Nanobody substitutions against a bacterial repeat domain

Target, a bacterial repeat domain-containing protein from Myxococcia (possibly a single domain of it): MTAALTLTATGRAGETVSSTPAGLSVPVGTTGSASFAVGTSITLRATNGRSVIWSGVCSSGGAKTPSCTFTLNAASSETANVQ

Starting nanobody: QVQLVETGGGLVQPGGSLRLSCAASGFGIRIIERGWARQVPGKGLEWVSYIIQDGETLYQDSVKGRFTISRDNAKSTVYLQMNSLKPEDTAVYYCATIVSYEGSNRASLSWGQGTQVTVSS

Predicted structure:
């Protein structure tokens, strides 16, 4: 079984938000989508060690954090506002 | 509900060391990321250090080489060893944990009550 993760990256131009495991590499100003096996632990991070405000399936509650990790159990969406 | 209990703050002279601890507990929770943030007087919250689920450690540039994050998964506890402390490290330090709850697809950040660290002569 797989589920789609849709990632929208906003904020600091020239940065990219990517996933571990690999599947998403989304430049700021764009939206990307990839599928992963259900139950996959996904970590999202921005380039250059940038802090991000995470909202969606993984939320930092308005805080700026370096990563956000969650388990993908269903089709999900995320916005990463790169600082 | 997740409970986060910080200990280990206090007053220390510049150049000194402190070790912070944060124990996490709660019914129906999965602890995914553990870390530390701090509230410097007159500034907003800033992240300090995190351990992500695979064990990779992350540090804010201002603390690299001085602070070490570690965890004990059997105790659901994260530690921050703070060496070579400077007056600018004075802050309330918060345990910050990304958790998910059974039956939920979402993960979110939860905070402890904070522990004061004061670095002063």

The site comprised the target's strand residues Ser41, Thr43, Arg45 and Cys68 to Thr71, with loops including Gly56 to Ser60 and Ala63 to Ser67. Numbering is sequential along each chain, not an antibody scheme. All structures and outcomes are predictions, with no affinity measurements behind them. Each step modified the running best and was compared with it.

Step 1. I32L+I98R+A107S ranked far better and became the running best. In CDR1, Leu32 preserved contact with target Thr69. In CDR3, Ile98 had rested against target Cys68, whereas the longer Arg98 also reached Cys58 and Thr69 and hydrogen-bonded to the Ser59 backbone. Ser107 kept alanine's backbone pairing with target Val57 and Ser59 and added a bond to the Thr69 backbone. Exposed backbone plausibly suited these polar side chains, though no substitution was isolated.

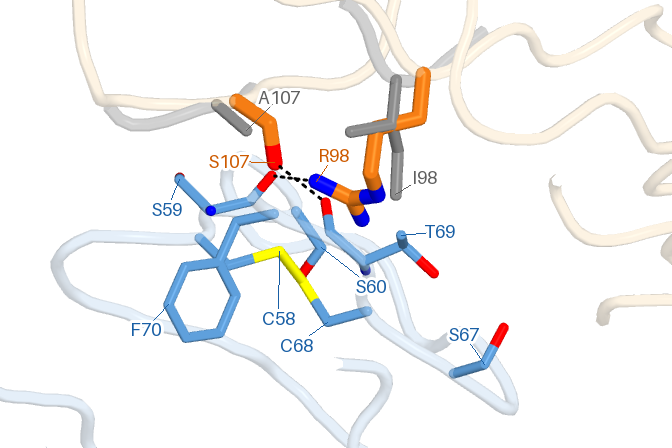
I98R and A107S near target Cys58, Ser59, Cys68 and Thr69, with old side chains gray, new ones orange and target residues blue. Here and below, any dashes link polar atoms that lie close in one sampled model; the text goes by what most predictions agree on, which may be fewer bonds.

Step 2. L58K+R98F+S107Y was predicted to be very damaging. No reliable pose emerged. The substitutions put a charge where CDR2's Leu58 had met target Pro66, and bulky rings where Arg98 and Ser107 had bonded to target backbone. Any could have been responsible.

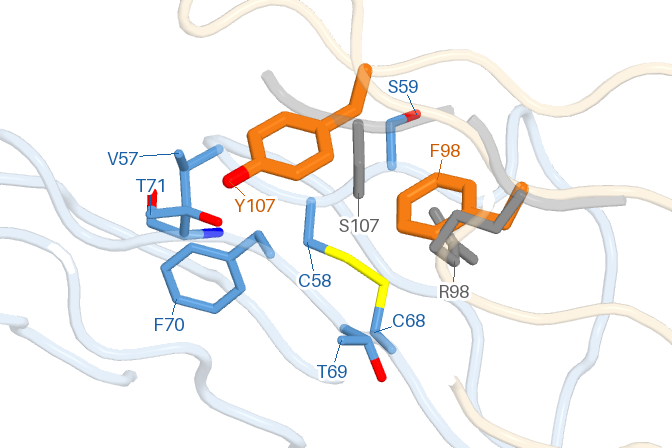
R98F and S107Y laid onto the earlier pose, near target Val57 to Ser59 and Cys68 to Thr71.

Step 3. Q53F was predicted to strengthen binding and was carried forward. In CDR2, glutamine's hydrogen bond to target Ser41 gave way to a ring lying against Ser41 and Thr69, while binder Ile52 gained contact with target Arg45. Covering this strand surface apparently outweighed the lost bond.

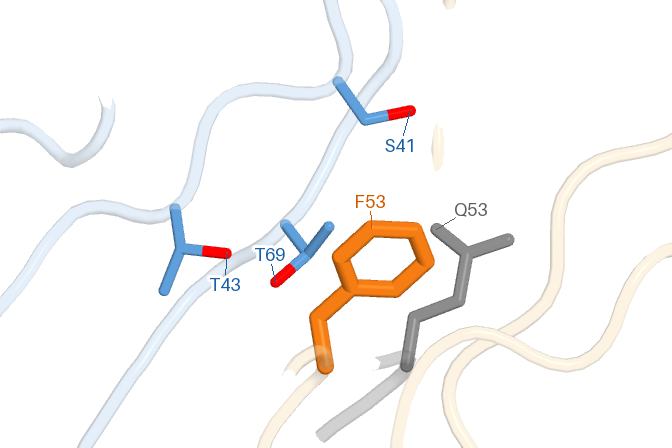
Q53F beside target Ser41, Thr43 and Thr69.

Step 4. F53Y was predicted to be tolerated, ranking about the same, and Phe53 stayed. Tyrosine covered the same target residues, Ser41 and Thr69, and its hydroxyl found no new partner.

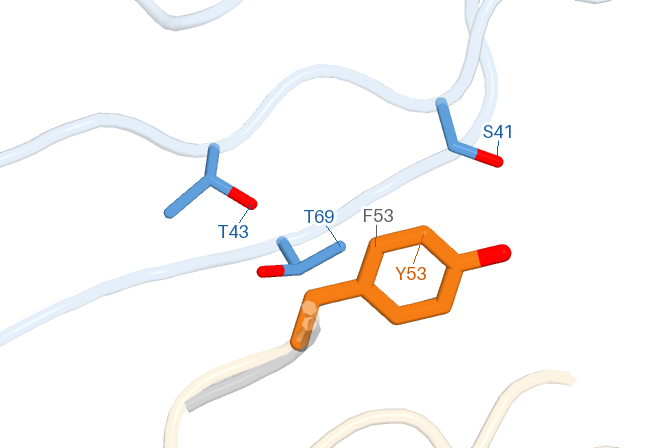
F53Y beside target Ser41, Thr43 and Thr69.

Step 5. With R98K, computed binding went down sharply. Lysine kept the contacts with target Cys58, Cys68 and the Ser59 backbone but missed Thr69, and binder Arg106 and Ser107 lost packing against target Val57 and Phe70, respectively. Positive charge alone seemed insufficient; arginine's broad, flat tip probably mattered.

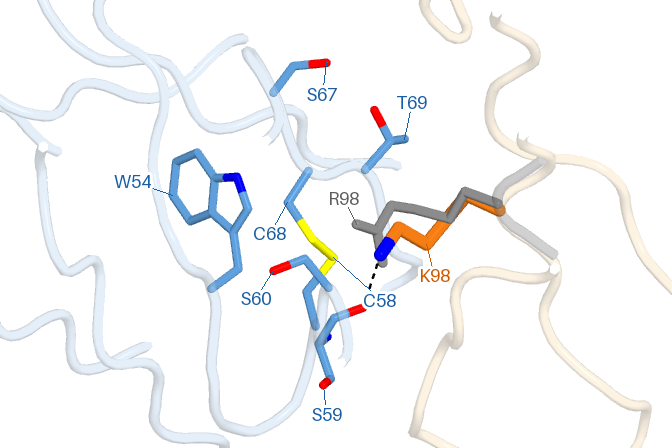
R98K among target Cys58, Ser59, Cys68 and Thr69.

Step 6. L58A ranked far worse. Leucine had lain against target Arg45 and Pro66, while alanine made no lasting contact, and binder Glu33 lost a hydrogen bond to target Thr69. The proline ring likely needed a larger nonpolar partner.

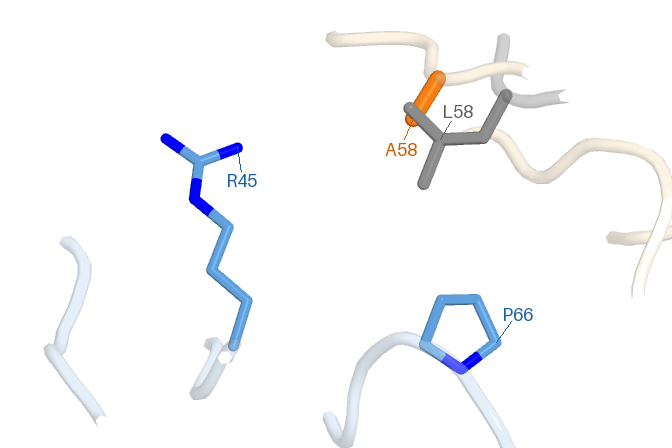
L58A near target Arg45 and Pro66.

Step 7. Y50H+S108R was predicted to weaken binding. CDR2's Tyr50 had covered target Thr65 and Pro66, but the smaller histidine reached only Pro66. CDR3 position 108 just grazed target Ser59 with either side chain. Reduced coverage was a possible cause, though not isolated.

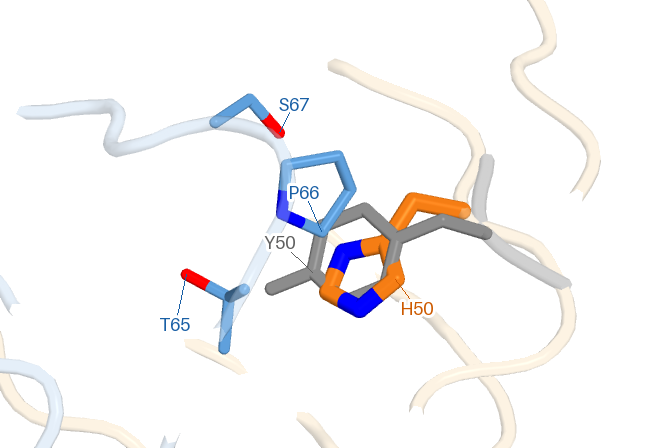
Y50H near target Thr65, Pro66 and Ser67.

Step 8. L32K+F53Q ranked worse. Lys32 stayed against target Thr69 and hydrogen-bonded to Thr71, while binder Arg30 lost its own bond to Thr71. Gln53 regained the bond to target Ser41 but gave up the ring's packing. This reversed step 3 and may explain the decline.

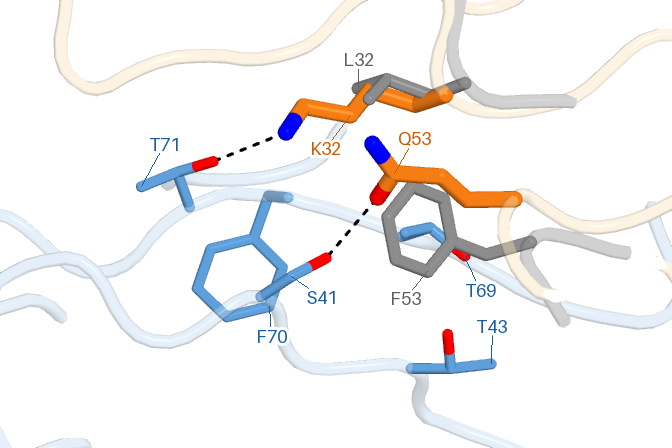
L32K and F53Q near target Ser41, Thr69 and Thr71.

Step 9. Y50F+R98S+R106Y was predicted to bind much more weakly. Phe50 kept target Pro66 but lost Thr65. Ser98 only brushed target Thr69, giving up arginine's other contacts. In CDR3, Tyr106 lay against target Gly56 and Val57 without Arg106's bond to the Gly56 backbone. Given step 5, losing Arg98 was a likely contributor.

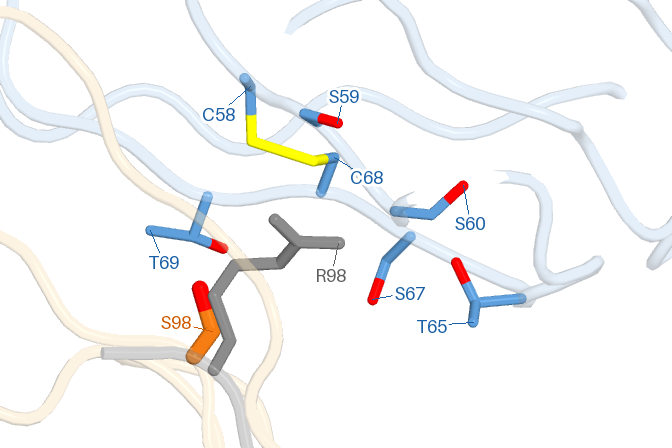
R98S near target Cys58, Ser59, Cys68 and Thr69.

Step 10. Y50H+S107M was predicted to be highly damaging. The complex could not be modelled reliably. His50 had allowed a pose in step 7, casting suspicion on Met107, which perhaps could not fit where serine had nestled against target Val57, Ser59, Thr69 and Phe70.

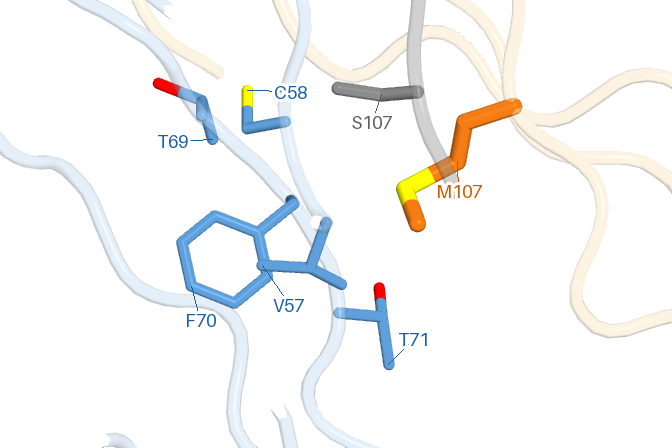
S107M near target Val57, Cys58, Thr69 and Phe70.

Step 11. L32V+L58I+S108A ranked far worse. Val32 still met target Thr69, Ile58 still met Arg45 and Pro66, and Ala108 still grazed Ser59. Binder Arg106 lost contact with target Val57, but the contacts did little to explain so large a fall.

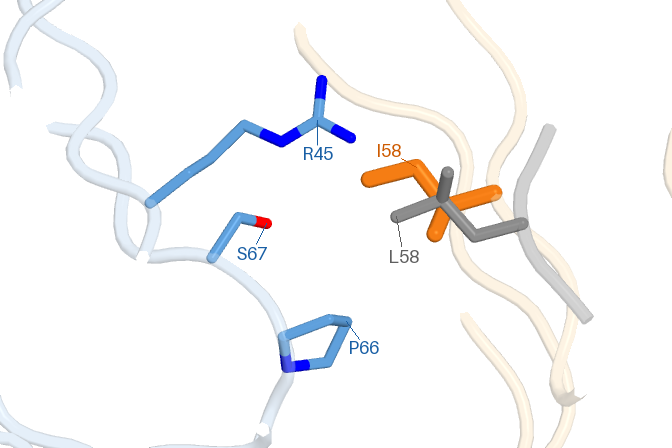
L58I near target Arg45, Pro66 and Ser67.

Step 12. Computed binding went down steeply with L58E+N105T+R106S. No dependable pose remained. Glutamate replaced the leucine against target Arg45 and Pro66, threonine replaced CDR3's loosely engaged Asn105, and serine replaced the arginine bonded to the target's Gly56 backbone. Their effects could not be separated.

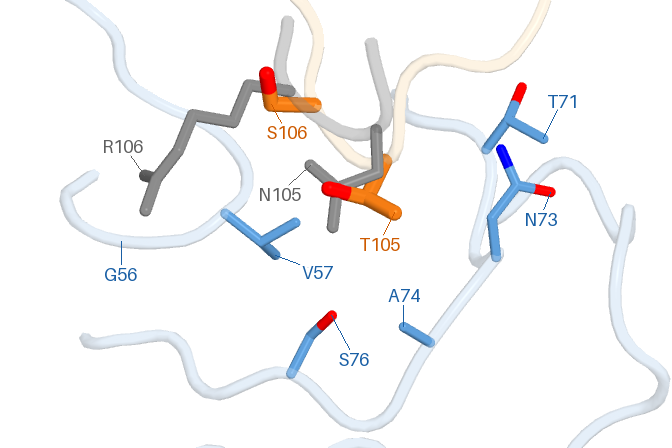
N105T and R106S near target Gly56, Val57, Thr71 and Asn73.

Step 13. R30K+F53K+L109F was predicted to weaken binding greatly. In CDR1, Lys30 lost arginine's bond to target Thr71. Lys53 merely skimmed target Ser41, and CDR3 position 109 moved from target Ser60 to Thr65. Binder Ser107 also lost its backbone pairing with target Val57 and Ser59, suggesting a displaced loop.

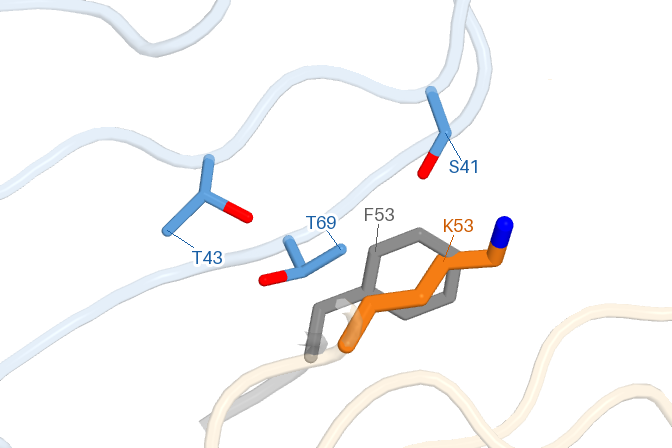
F53K beside target Ser41, Thr43 and Thr69.

Step 14. N105L ranked worse. Asparagine had lightly touched target Val57, Phe70, Thr71, Asn73 and Ser76; leucine brushed only Val57, Thr71 and Asn73. This largely polar edge may have offered a hydrophobic side chain little burial.

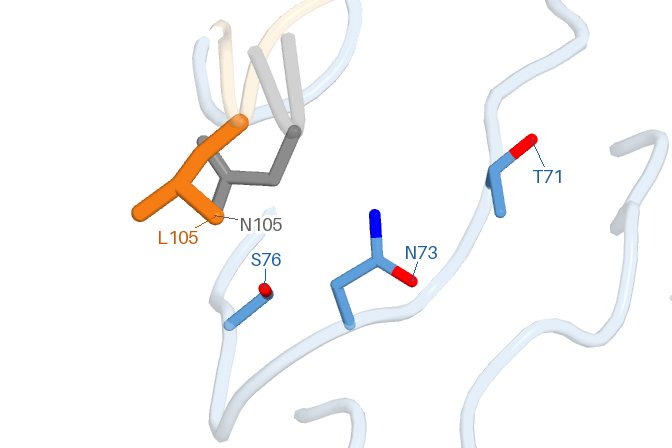
N105L near target Thr71, Asn73 and Ser76.

Step 15. E56V+S108A was predicted to be advantageous and became the running best. In CDR2, Glu56's salt bridge with target Arg45 was replaced by a glancing valine contact, while position 108 still grazed target Ser59. The salt bridge was thus dispensable here, but the contacts did not explain the gain, and neither substitution was made alone.

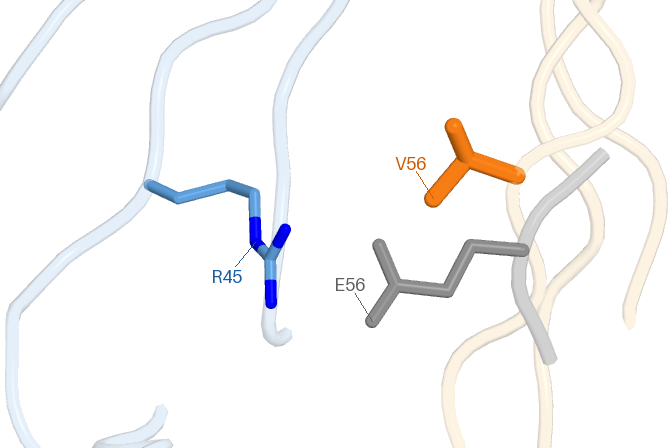
E56V beside target Arg45.

Step 16. R30N+I31A+R98V ranked far worse. The model gave no trustworthy pose. Binder Ile31 in CDR1 had made no lasting contact, but Arg30 had bonded to target Ser41 and Thr71, and Arg98 had spanned Cys58 to Thr69. The shorter replacements probably lacked that reach.

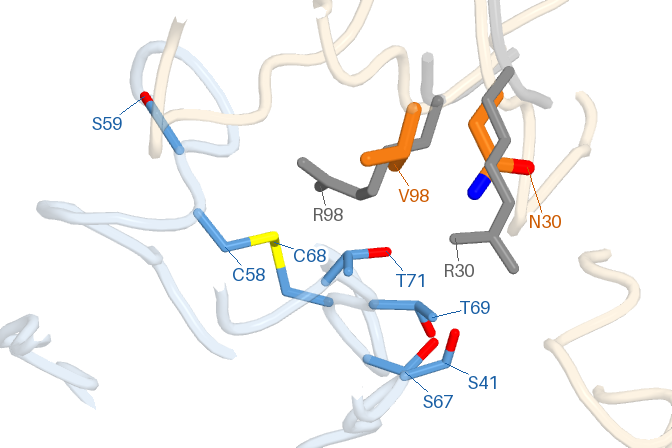
R98V and R30N near target Ser41, Cys58, Ser59, Thr69 and Thr71.

Step 17. V56S was predicted to bind far more weakly. Serine lost valine's light touch on target Arg45, although binder Leu58 gained contact there. So small a change hardly explained the fall; valine's branched shape may have supported CDR2 itself.

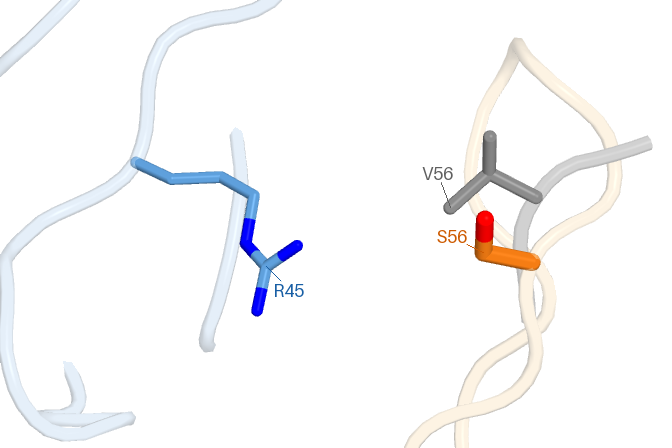
V56S beside target Arg45.

Step 18. F53Y was this time predicted to be very damaging. Tyrosine again lay against target Ser41 and Thr69, so the contacts offered no explanation. The design now carried Val56 and Ala108, suggesting that the tolerance in step 4 depended on context.

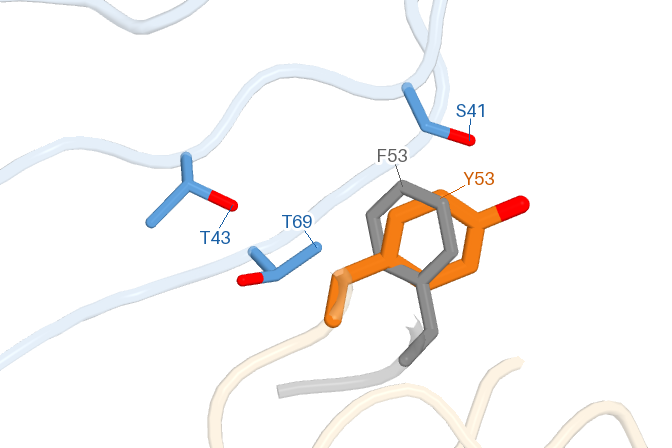
F53Y near target Ser41, Thr43 and Thr69.

Step 19. N105D+L109Y ranked far worse. No reliable pose was found. Aspartate put a charge where Asn105 had skimmed the target around Asn73, and tyrosine added bulk where Leu109 had rested against target Ser60. Either could have disturbed CDR3.

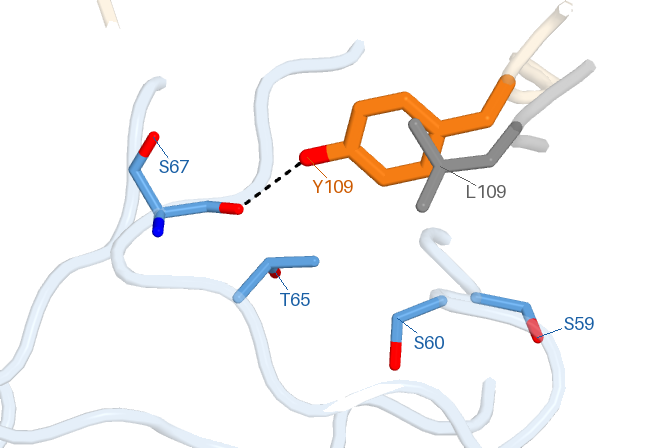
L109Y near target Ser59, Ser60, Thr65 and Ser67.

The overall best came from step 15 and carried I32L+Q53F+E56V+I98R+A107S+S108A. It ranked far better than the start, with a confidently predicted interface.

Final nanobody: QVQLVETGGGLVQPGGSLRLSCAASGFGIRILERGWARQVPGKGLEWVSYIIFDGVTLYQDSVKGRFTISRDNAKSTVYLQMNSLKPEDTAVYYCATRVSYEGSNRSALSWGQGTQVTVSS

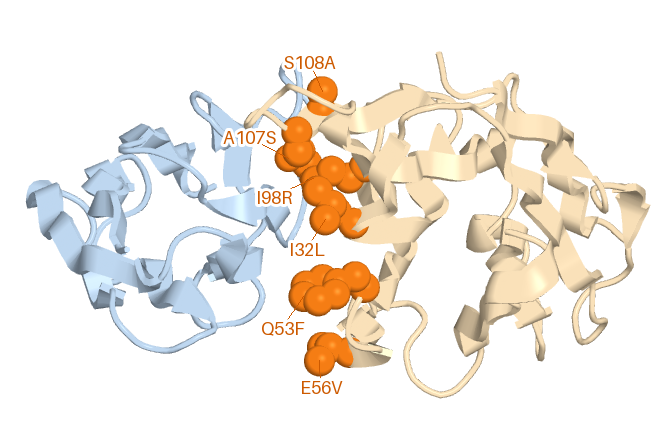
The final complex, with the target pale blue, the binder pale orange and side chains that differ from the start as orange spheres.

The predictions favored a binder that surrounded target Thr69 and engaged the backbone from Gly56 to Ser59. In CDR3, this meant arginine at 98, a small serine at 107 and Arg106 bonded to target Gly56, with Leu109 against Ser60. In CDR1, Leu32 met Thr69, the unvaried Glu33 bonded to Ser67 and Thr69, and Arg30 reached Ser41 and Thr71. Phe53 covered target Ser41 and Thr69, while framework Trp47, Tyr50 and Leu58 enclosed Pro66.

Single substitutions argued against lysine at binder position 98, alanine at 58, serine at 56, leucine at 105, and glutamine or, depending on context, tyrosine at 53. Bulky replacements at 107 and 109 and charges at 58 also fared poorly, though only in combinations. Overall, the predictions favored close packing and hydrogen bonds to target backbone, and did not require a salt bridge to Arg45.